# Shaping a minibinder for a DUF6036 protein

How does a small helical protein grip a surface where oily side chains lie among charged ones? Covering hydrocarbon is generally favorable, but stripping water from a charge is costly unless a partner replaces it. This site, on a DUF6036 domain-containing protein from Mycobacteriales, poses that problem.

The target: MRRDQLEHAIRAACQIAGLTEVIIVGSQAILGTYTEDELPFYATRSAEVDVLPIADGSDEIARLADEIEGVAGEFSPFAELHGFNIDGVDLQTSALPEGWRGRLVKVQNPNTAAPSGEPQFIGWCLDKEDLCVAKLCALREKDQNFVDALITANLVDPRVITTRLTTVPEAHRPAAERAAHWLAHRTSSAGGG

The starting 63-residue binder: MSRKRARKLARLVASLIRSGKISEEALKKFSEDEFVYVIYEASKEHGPFTPEEIRELYRLLKA

The predicted pose of the binder on its target:
């Protein structure tokens, strides 16, 4: 996806949900830090923006996520019109490192605004290494390719990722241990990167 | 418009595109008034949806 599509997703999700700000998770949160011209191929393949509504309580978050998916989700007229979709999510199953909320990357500009030009909605994108932690805890082949491409391009620091893997919630510790093993083996076989 | 109705209307529009009753090219070219007219006429048996509800969906799609 492109950075302008992320900015579009922010304004659309906020308008659908009646919010002024949202959190961006999933692979396309990387567009908060880097533009598509800076990213390797495997970091730009998704056509989905994952949006976590900012709201009080899991029931309200789930309701707002469903509203976003209903208008702009996969197979929606929004997706047909724009060539990307917006998925509403929650974090009950997410493997995010301690302190991740304090590392969010702010995206706010005239392209994230309501049609009138105001307000400029805010997308809070996951930090690039926190995103990699979440991907490696899922450890699907596409997640490995995503993280490997970013490390190979020198866009993320594998030492920061390794440290943050130790801070995921206890429920995700087995996944984080497998992720740390994968990351250490990759570094060793790459011959010192 | 309630979220339940917005979801139902969005799915109706998606089905019209999938069935070929509205082309993707036409969807991209519709003005707000053209969209409202076409969807209002196509949705009479499925809803009905008011012109105001359809206009609200258009604005969300074009946000």
């Amino acid at each position: 996806m492109r950075r302008d599509q992320l900015e579009h997703a922010i304004r659309a999700a906020c308008q659908i949900a009646g919010l002024t700000e949202v959190i961006i998770v999933g692979s396309q949160a990387i567009l908060g830090t880097y533009t598509e011209d800076e990213l390797p191929f495997y970091a730009t393949r998704s056509a989905e923006v994952d949006v976590l509504p900012i709201a009080d309580g899991s029931d309200e978050i789930a309701r707002l996520a469903d509203e976003i998916e209903g208008v702009a989700g996969e197979f929606s007229p929004f997706a047909e019109l724009h060539g990307f979709n917006i998925d509403g999510v929650d974090l009950q199953t997410s493997a995010l490192p301690e302190g991740w909320r304090g590392r969010l990357v702010k995206v706010q500009n005239p392209n994230t605004a309501a049609p009138s030009g105001e307000p400029q909605f805010i997308g809070w994108c996951l930090d690039k290494e926190d995103l990699c932690v979440a991907k490696l805890c899922a450890l699907r082949e596409k997640d490995q390719n995503f993280v490997d491409a970013l490390i190979t391009a020198n866009l993320v620091d594998p030492r920061v990722i390794t440290t943050r893997l130790t801070t995921v919630p206890e429920a995700h510790r087995p996944a984080a241990e497998r992720a740390a093993h994968w990351l250490a083996h990759r570094t060793s076989s790459a011959g010192g990167g | 418009m309630s979220r339940k109705r917005a979801r139902k209307l969005a799915r109706l529009v998606a089905s019209l595109i999938r069935s070929g009753k509205i082309s993707e090219e036409a969807l991209k070219k519709f003005s707000e008034d053209e969209f409202v007219y076409v969807i209002y006429e196509a949705s009479k048996e499925h809803g009905p949806f008011t012109p105001e509800e359809i206009r609200e969906l258009y604005r969300l799609l074009k946000a």

Nothing here is measured in a laboratory; structures and outcomes alike are computed.

Initially, the binder's first helix lies along target Asp66, Glu67, Gly70 and Pro77. Its second meets target Glu80 and Leu81, while its fourth helix and tail reach target His8, Arg11, Ile16, Phe78 and His82. Each mutant is compared with the parent, the best design so far. Residues belong to the binder unless marked as the target's.

## Leucine 57 to tyrosine

Is this binder improved by changing leucine 57 to tyrosine?

Result: It appears so in the prediction, and the mutant becomes the parent. In the fourth helix, Leu57 only grazes target Val71; Tyr57 grazes target Pro77 too. Ala14 also replaces Ala10 against that proline. The larger ring may adjust how the helices sit, though such light contacts explain little.

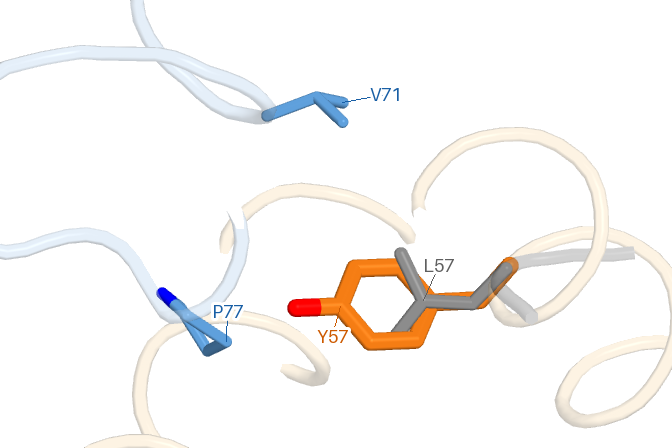
Leucine 57 to tyrosine beside target Val71 and Pro77, with the old side chain gray, the new one orange and target residues blue. In every panel, a dashed line is a polar contact in that particular model; a bond that most other predictions lack is treated as absent in the text.

## Lysine 28 to arginine

With lysine 28 changed to arginine, is the binder stronger than the parent, or weaker?

Result: Neither; predicted binding is equivalent, and the parent stays. Lys28, in the second helix, rests on target Leu81, whereas arginine only brushes it and target Glu80. The charge is preserved, and the lost packing seems dispensable.

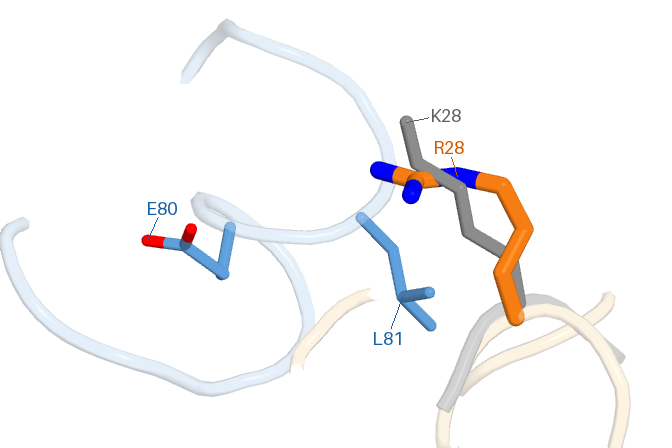
Lysine 28 to arginine near target Glu80 and Leu81.

## Alanine 6 to leucine

Would you keep or drop the change from alanine 6 to leucine?

Result: Keep it; predicted binding improves, giving a new parent. Ala6, in the first helix, scarcely reaches target Val71, but leucine packs against both Val71 and target Ile16. Arg3 and Ala10 gain contacts, while Leu60 and Ala63 lose some. Covering more nonpolar surface probably outweighs those losses.

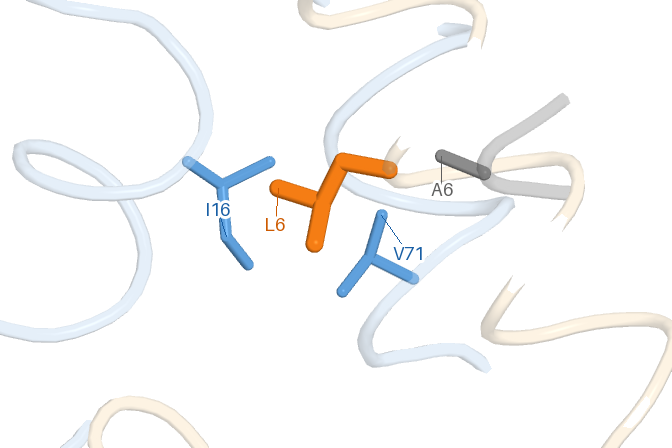
Alanine 6 to leucine with target Ile16 and Val71.

## Alanine 10 to aspartate

Does binding survive changing alanine 10 to aspartate?

Result: No, predicted binding weakens greatly, and the change is rejected. Ala10 sits against target Val71; with aspartate, no reliable complex emerges. A likely reason is the cost of pressing a carboxylate against hydrocarbon.

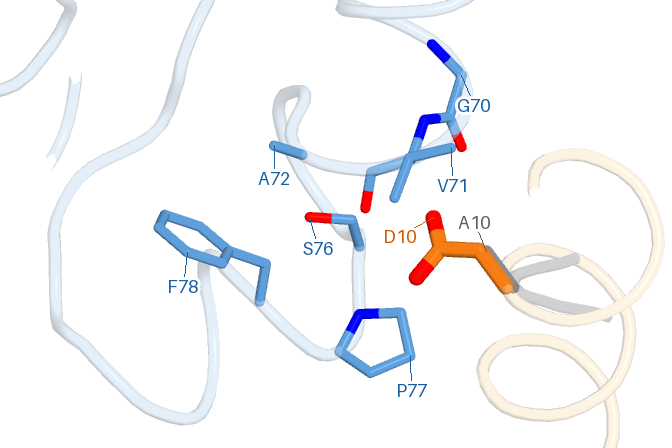
Alanine 10 to aspartate, overlaid on the parent's pose, with target Gly70, Val71, Pro77 and Phe78.

## Lysine 28 to valine

If we change lysine 28 to valine, does binding go down?

Result: No, it is predicted to hold steady, so the parent stays. Valine leans on target Leu81 just as lysine does. Neither length nor charge seems essential here in this parent.

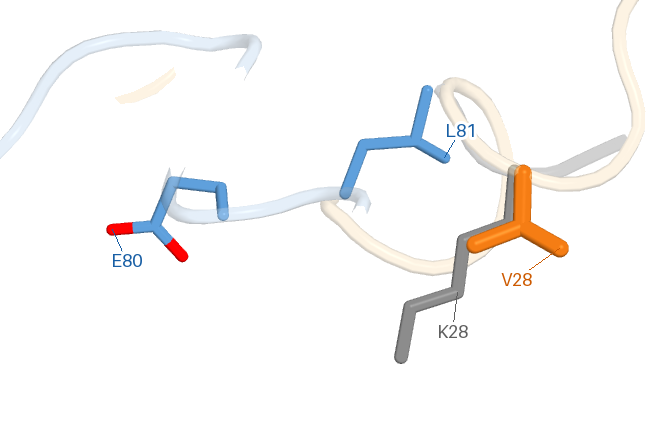
Lysine 28 to valine near target Glu80 and Leu81.

## Arginine 7 to phenylalanine, leucine 61 to tyrosine

Does the binder improve with arginine 7 changed to phenylalanine and leucine 61 to tyrosine?

Result: It appears not; predicted binding worsens sharply, and both are discarded. In the parent, Arg7 forms a salt bridge with target Asp66 and covers target Gly70. Leu61 nestles against target Pro77 and Phe78, its backbone hydrogen-bonding to target His82. The mutant has no trustworthy pose, and either ring could be responsible.

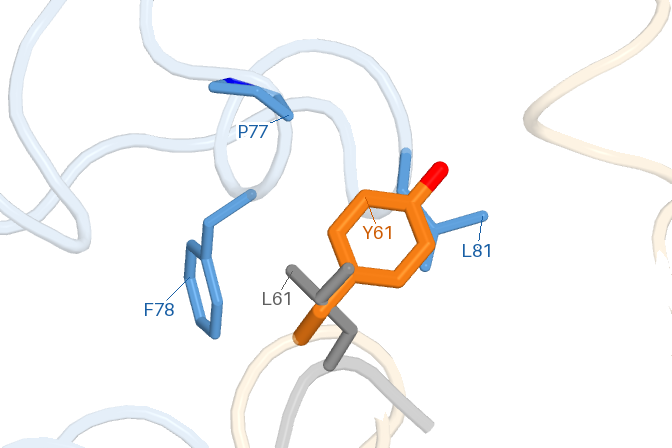
Leucine 61 to tyrosine with target Pro77, Phe78 and Leu81.

## Arginine 7 to histidine

Does changing arginine 7 to histidine make a stronger binder or a weaker one?

Result: Neither, by the prediction, and the parent stays. Histidine still covers target Gly70 but gives up the bridge to Asp66, and Lys62 leaves target Leu81. The bridge may be worth little, as is common when water competes for exposed charges.

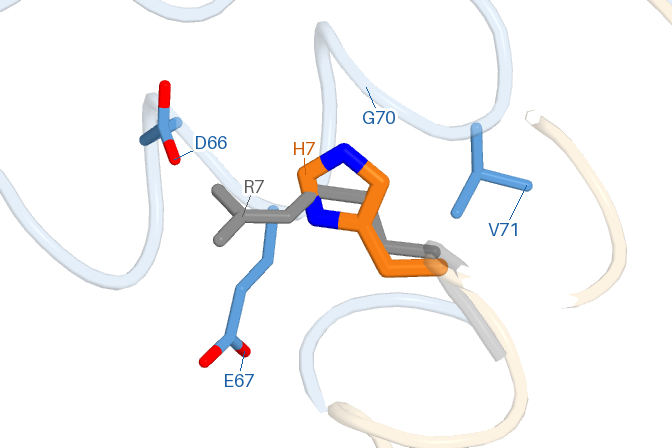
Arginine 7 to histidine with target Asp66, Glu67, Gly70 and Val71.

## Arginine 7 to glycine, leucine 61 to tyrosine

Would you keep a mutant changing arginine 7 to glycine and leucine 61 to tyrosine?

Result: Drop it; predicted binding suffers badly. Again no dependable pose appears. Suspicion falls on the shared Tyr61, perhaps too bulky for leucine's place by target Pro77 and Phe78, although it is never tested alone.

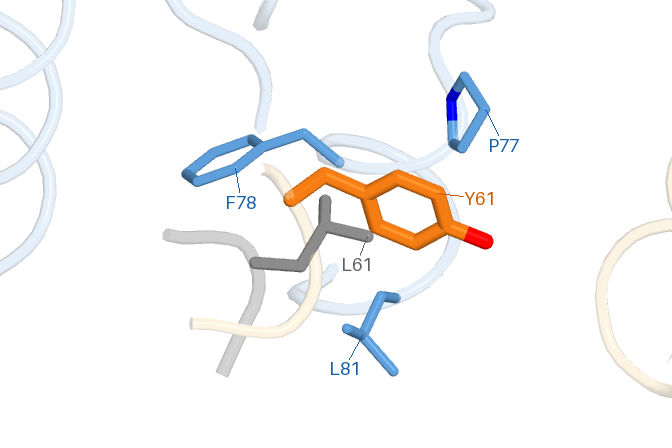
Leucine 61 to tyrosine beside target Pro77, Phe78 and Leu81.

## Leucine 27 to alanine

Is binding intact after changing leucine 27 to alanine?

Result: No, predicted binding falls steeply, and leucine stays. From the second helix, Leu27 packs against target Pro77 and Glu80; alanine makes no lasting contact. Leu6, Ala10 and Ile17 lose contacts too, suggesting that bulk here helps seat the first helix.

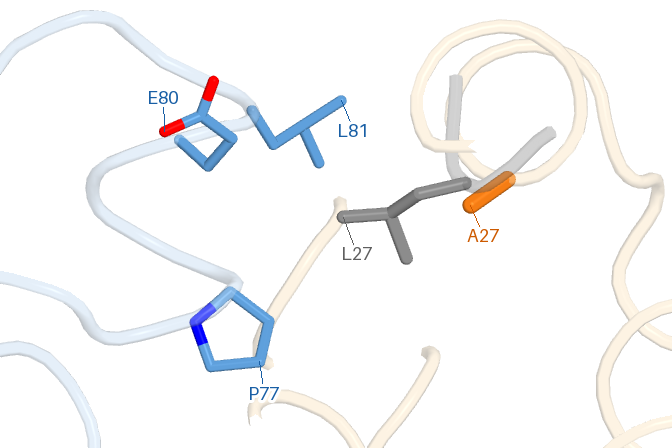
Leucine 27 to alanine with target Pro77, Glu80 and Leu81.

## Glutamate 24 to valine, leucine 27 to phenylalanine

If we change glutamate 24 to valine and leucine 27 to phenylalanine, does binding go down?

Result: No, predicted binding goes up, and both enter the parent. Valine keeps the packing against target Glu80 without Glu24's repelling charge. Phenylalanine retains leucine's contacts and adds target Leu81, while Lys28 swings from Leu81 into a salt bridge with Glu80. Charge relief and fuller packing may both help; we cannot separate them.

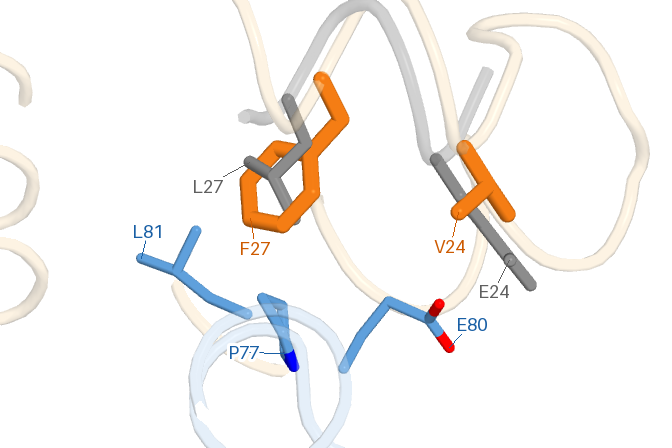
Glutamate 24 to valine and leucine 27 to phenylalanine with target Pro77, Glu80 and Leu81.

## Alanine 10 to valine, alanine 14 to isoleucine

Is the binder improved by changing alanine 10 to valine and alanine 14 to isoleucine?

Result: It appears not; predicted binding worsens, so the alanines stay. Positions 10 and 14 still touch target Val71 and Pro77, respectively. However, Arg3 leaves target Ile16, Ala17 and Leu64 and approaches the like charge of target Arg63. The extra bulk may displace the first helix.

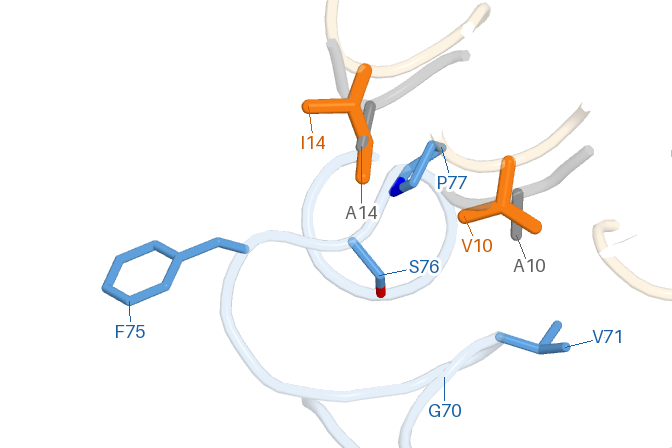
Alanine 10 to valine and alanine 14 to isoleucine with target Gly70, Val71, Phe75 and Pro77.

## Phenylalanine 27 to leucine, leucine 61 to methionine

Is a mutant changing phenylalanine 27 to leucine and leucine 61 to methionine stronger or weaker?

Result: Much weaker in the prediction, and it is set aside. Leu27 keeps only target Leu81, losing Pro77 and Glu80. Met61 preserves the backbone hydrogen bond but trades target Phe78 for Pro77 and Leu81. Arg3 again loses packing. The two changes may jointly loosen the fit, and neither can be blamed alone.

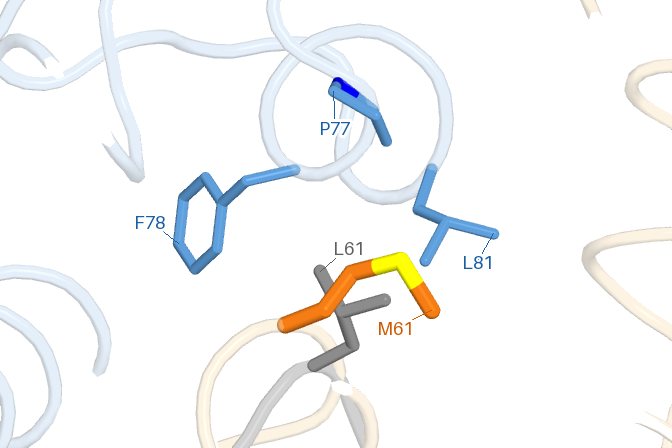
Leucine 61 to methionine with target Pro77, Phe78 and Leu81.

## Lysine 8 to aspartate

Would you keep or drop the change from lysine 8 to aspartate?

Result: Either would do; predicted binding doesn't shift, and the parent stays. Neither side chain holds a contact with the target, which probably explains why reversing the charge is tolerated. Arg3 gains a hydrogen bond to the backbone of target Ala17, without evident benefit.

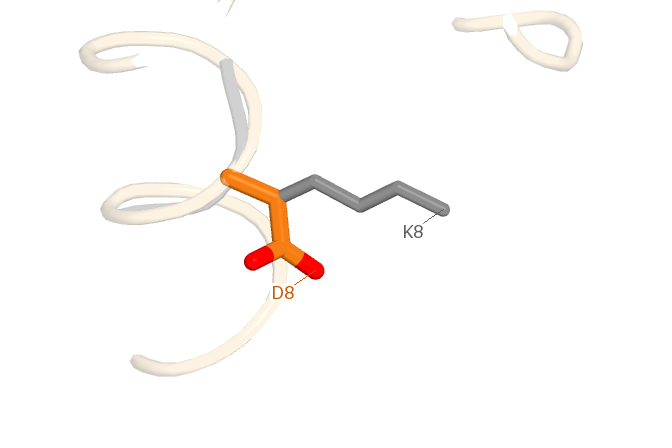
Lysine 8 to aspartate, with no target residue close enough to draw.

## Lysine 62 to glutamate

Does binding come through intact when lysine 62 changes to glutamate?

Result: No, it is predicted to weaken, and the change is dropped. Near the binder's end, Lys62 rests on target Leu81, which glutamate hardly reaches. Arg3 also loses target Ile16. A negative charge may be unwelcome near this acidic stretch of the target, though the contacts show no direct repulsion.

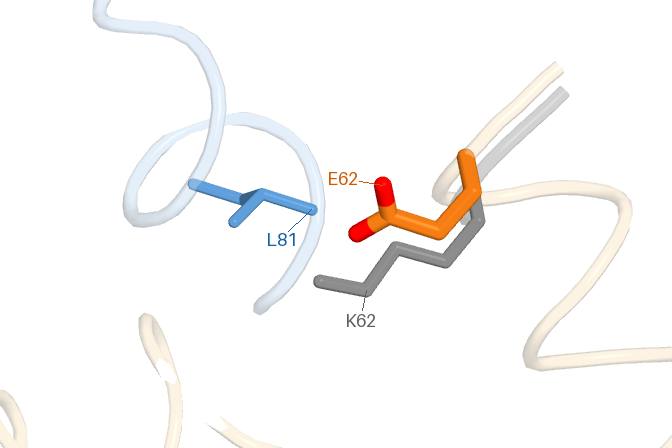
Lysine 62 to glutamate beside target Leu81.

## Arginine 3 to isoleucine, arginine 7 to glycine

If we change arginine 3 to isoleucine and arginine 7 to glycine, does binding drop?

Result: No, predicted binding holds, and the parent stays. Ile3 retains target Ile16 and Glu67 but loses Ala17 and Leu64. Gly7 gives up the bridge to target Asp66 and only skims Gly70 and Val71. Neither arginine seems essential, and tolerance of Gly7 here strengthens the case against Tyr61.

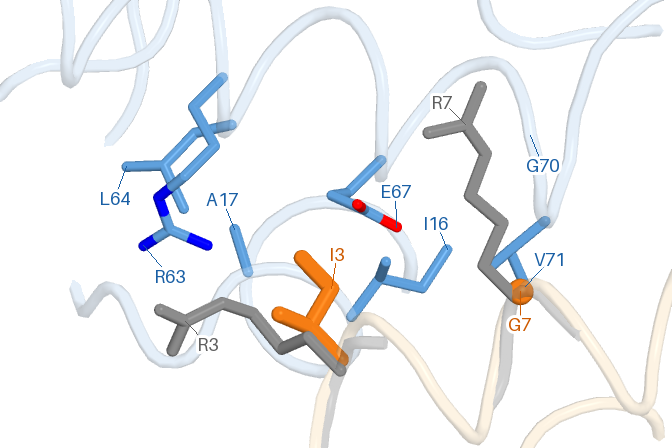
Arginine 3 to isoleucine and arginine 7 to glycine with target Ile16, Ala17, Leu64, Glu67, Gly70 and Val71.

## Arginine 7 to methionine, lysine 62 to valine

Is the binder improved by changing arginine 7 to methionine and lysine 62 to valine?

Result: It appears so; predicted binding strengthens, and both are adopted. Methionine exchanges the bridge to target Asp66 for packing on Glu67, while still covering Gly70. Valine only grazes target Leu81, so losing that packing is unlikely to explain Glu62's setback by itself. Methionine's flexible nonpolar chain may drive the gain, but the pair leaves this unproven.

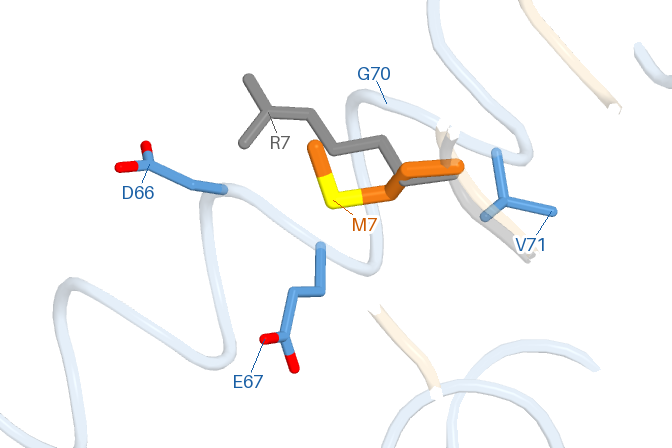
Arginine 7 to methionine with target Asp66, Glu67, Gly70 and Val71.

## What this target wants

That last mutant is the best overall, predicted to bind far better than the start, with a confidently modelled interface. It carries Leu6, Met7, Val24, Phe27, Tyr57 and Val62.

Its sequence: MSRKRLMKLARLVASLIRSGKISVEAFKKFSEDEFVYVIYEASKEHGPFTPEEIREYYRLLVA

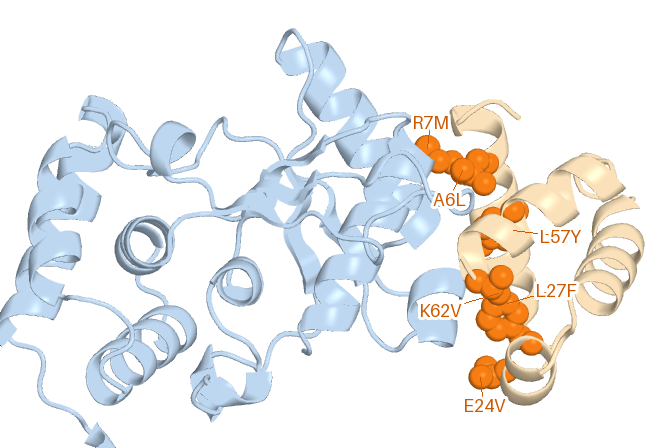
The final complex, with the target pale blue, the binder pale orange and side chains that differ from the start as orange spheres.

The predictions favor closely fitted nonpolar side chains over target Ile16, Val71, Pro77, Phe78 and Leu81. On the first helix, that means leucine at 6 and small alanines at 10 and 14, with Val13 and Ile17 also meeting target Pro77. Position 27 needs bulk, and the best design pairs phenylalanine there with uncharged Val24 beside target Glu80. In the fourth helix, tyrosine is preferred at 57 and leucine at 61, while Leu60 covers target Ile16. The backbones of Leu61 and Ala63 supply hydrogen bonds.

Positions 3, 7, 8 and 28 are more forgiving, and the salt bridge to target Asp66 appears optional. The predictions disfavor acidic residues at 10 and 62, shrinking 27 to alanine, enlarging 10 and 14 together and, less certainly, replacing Leu61.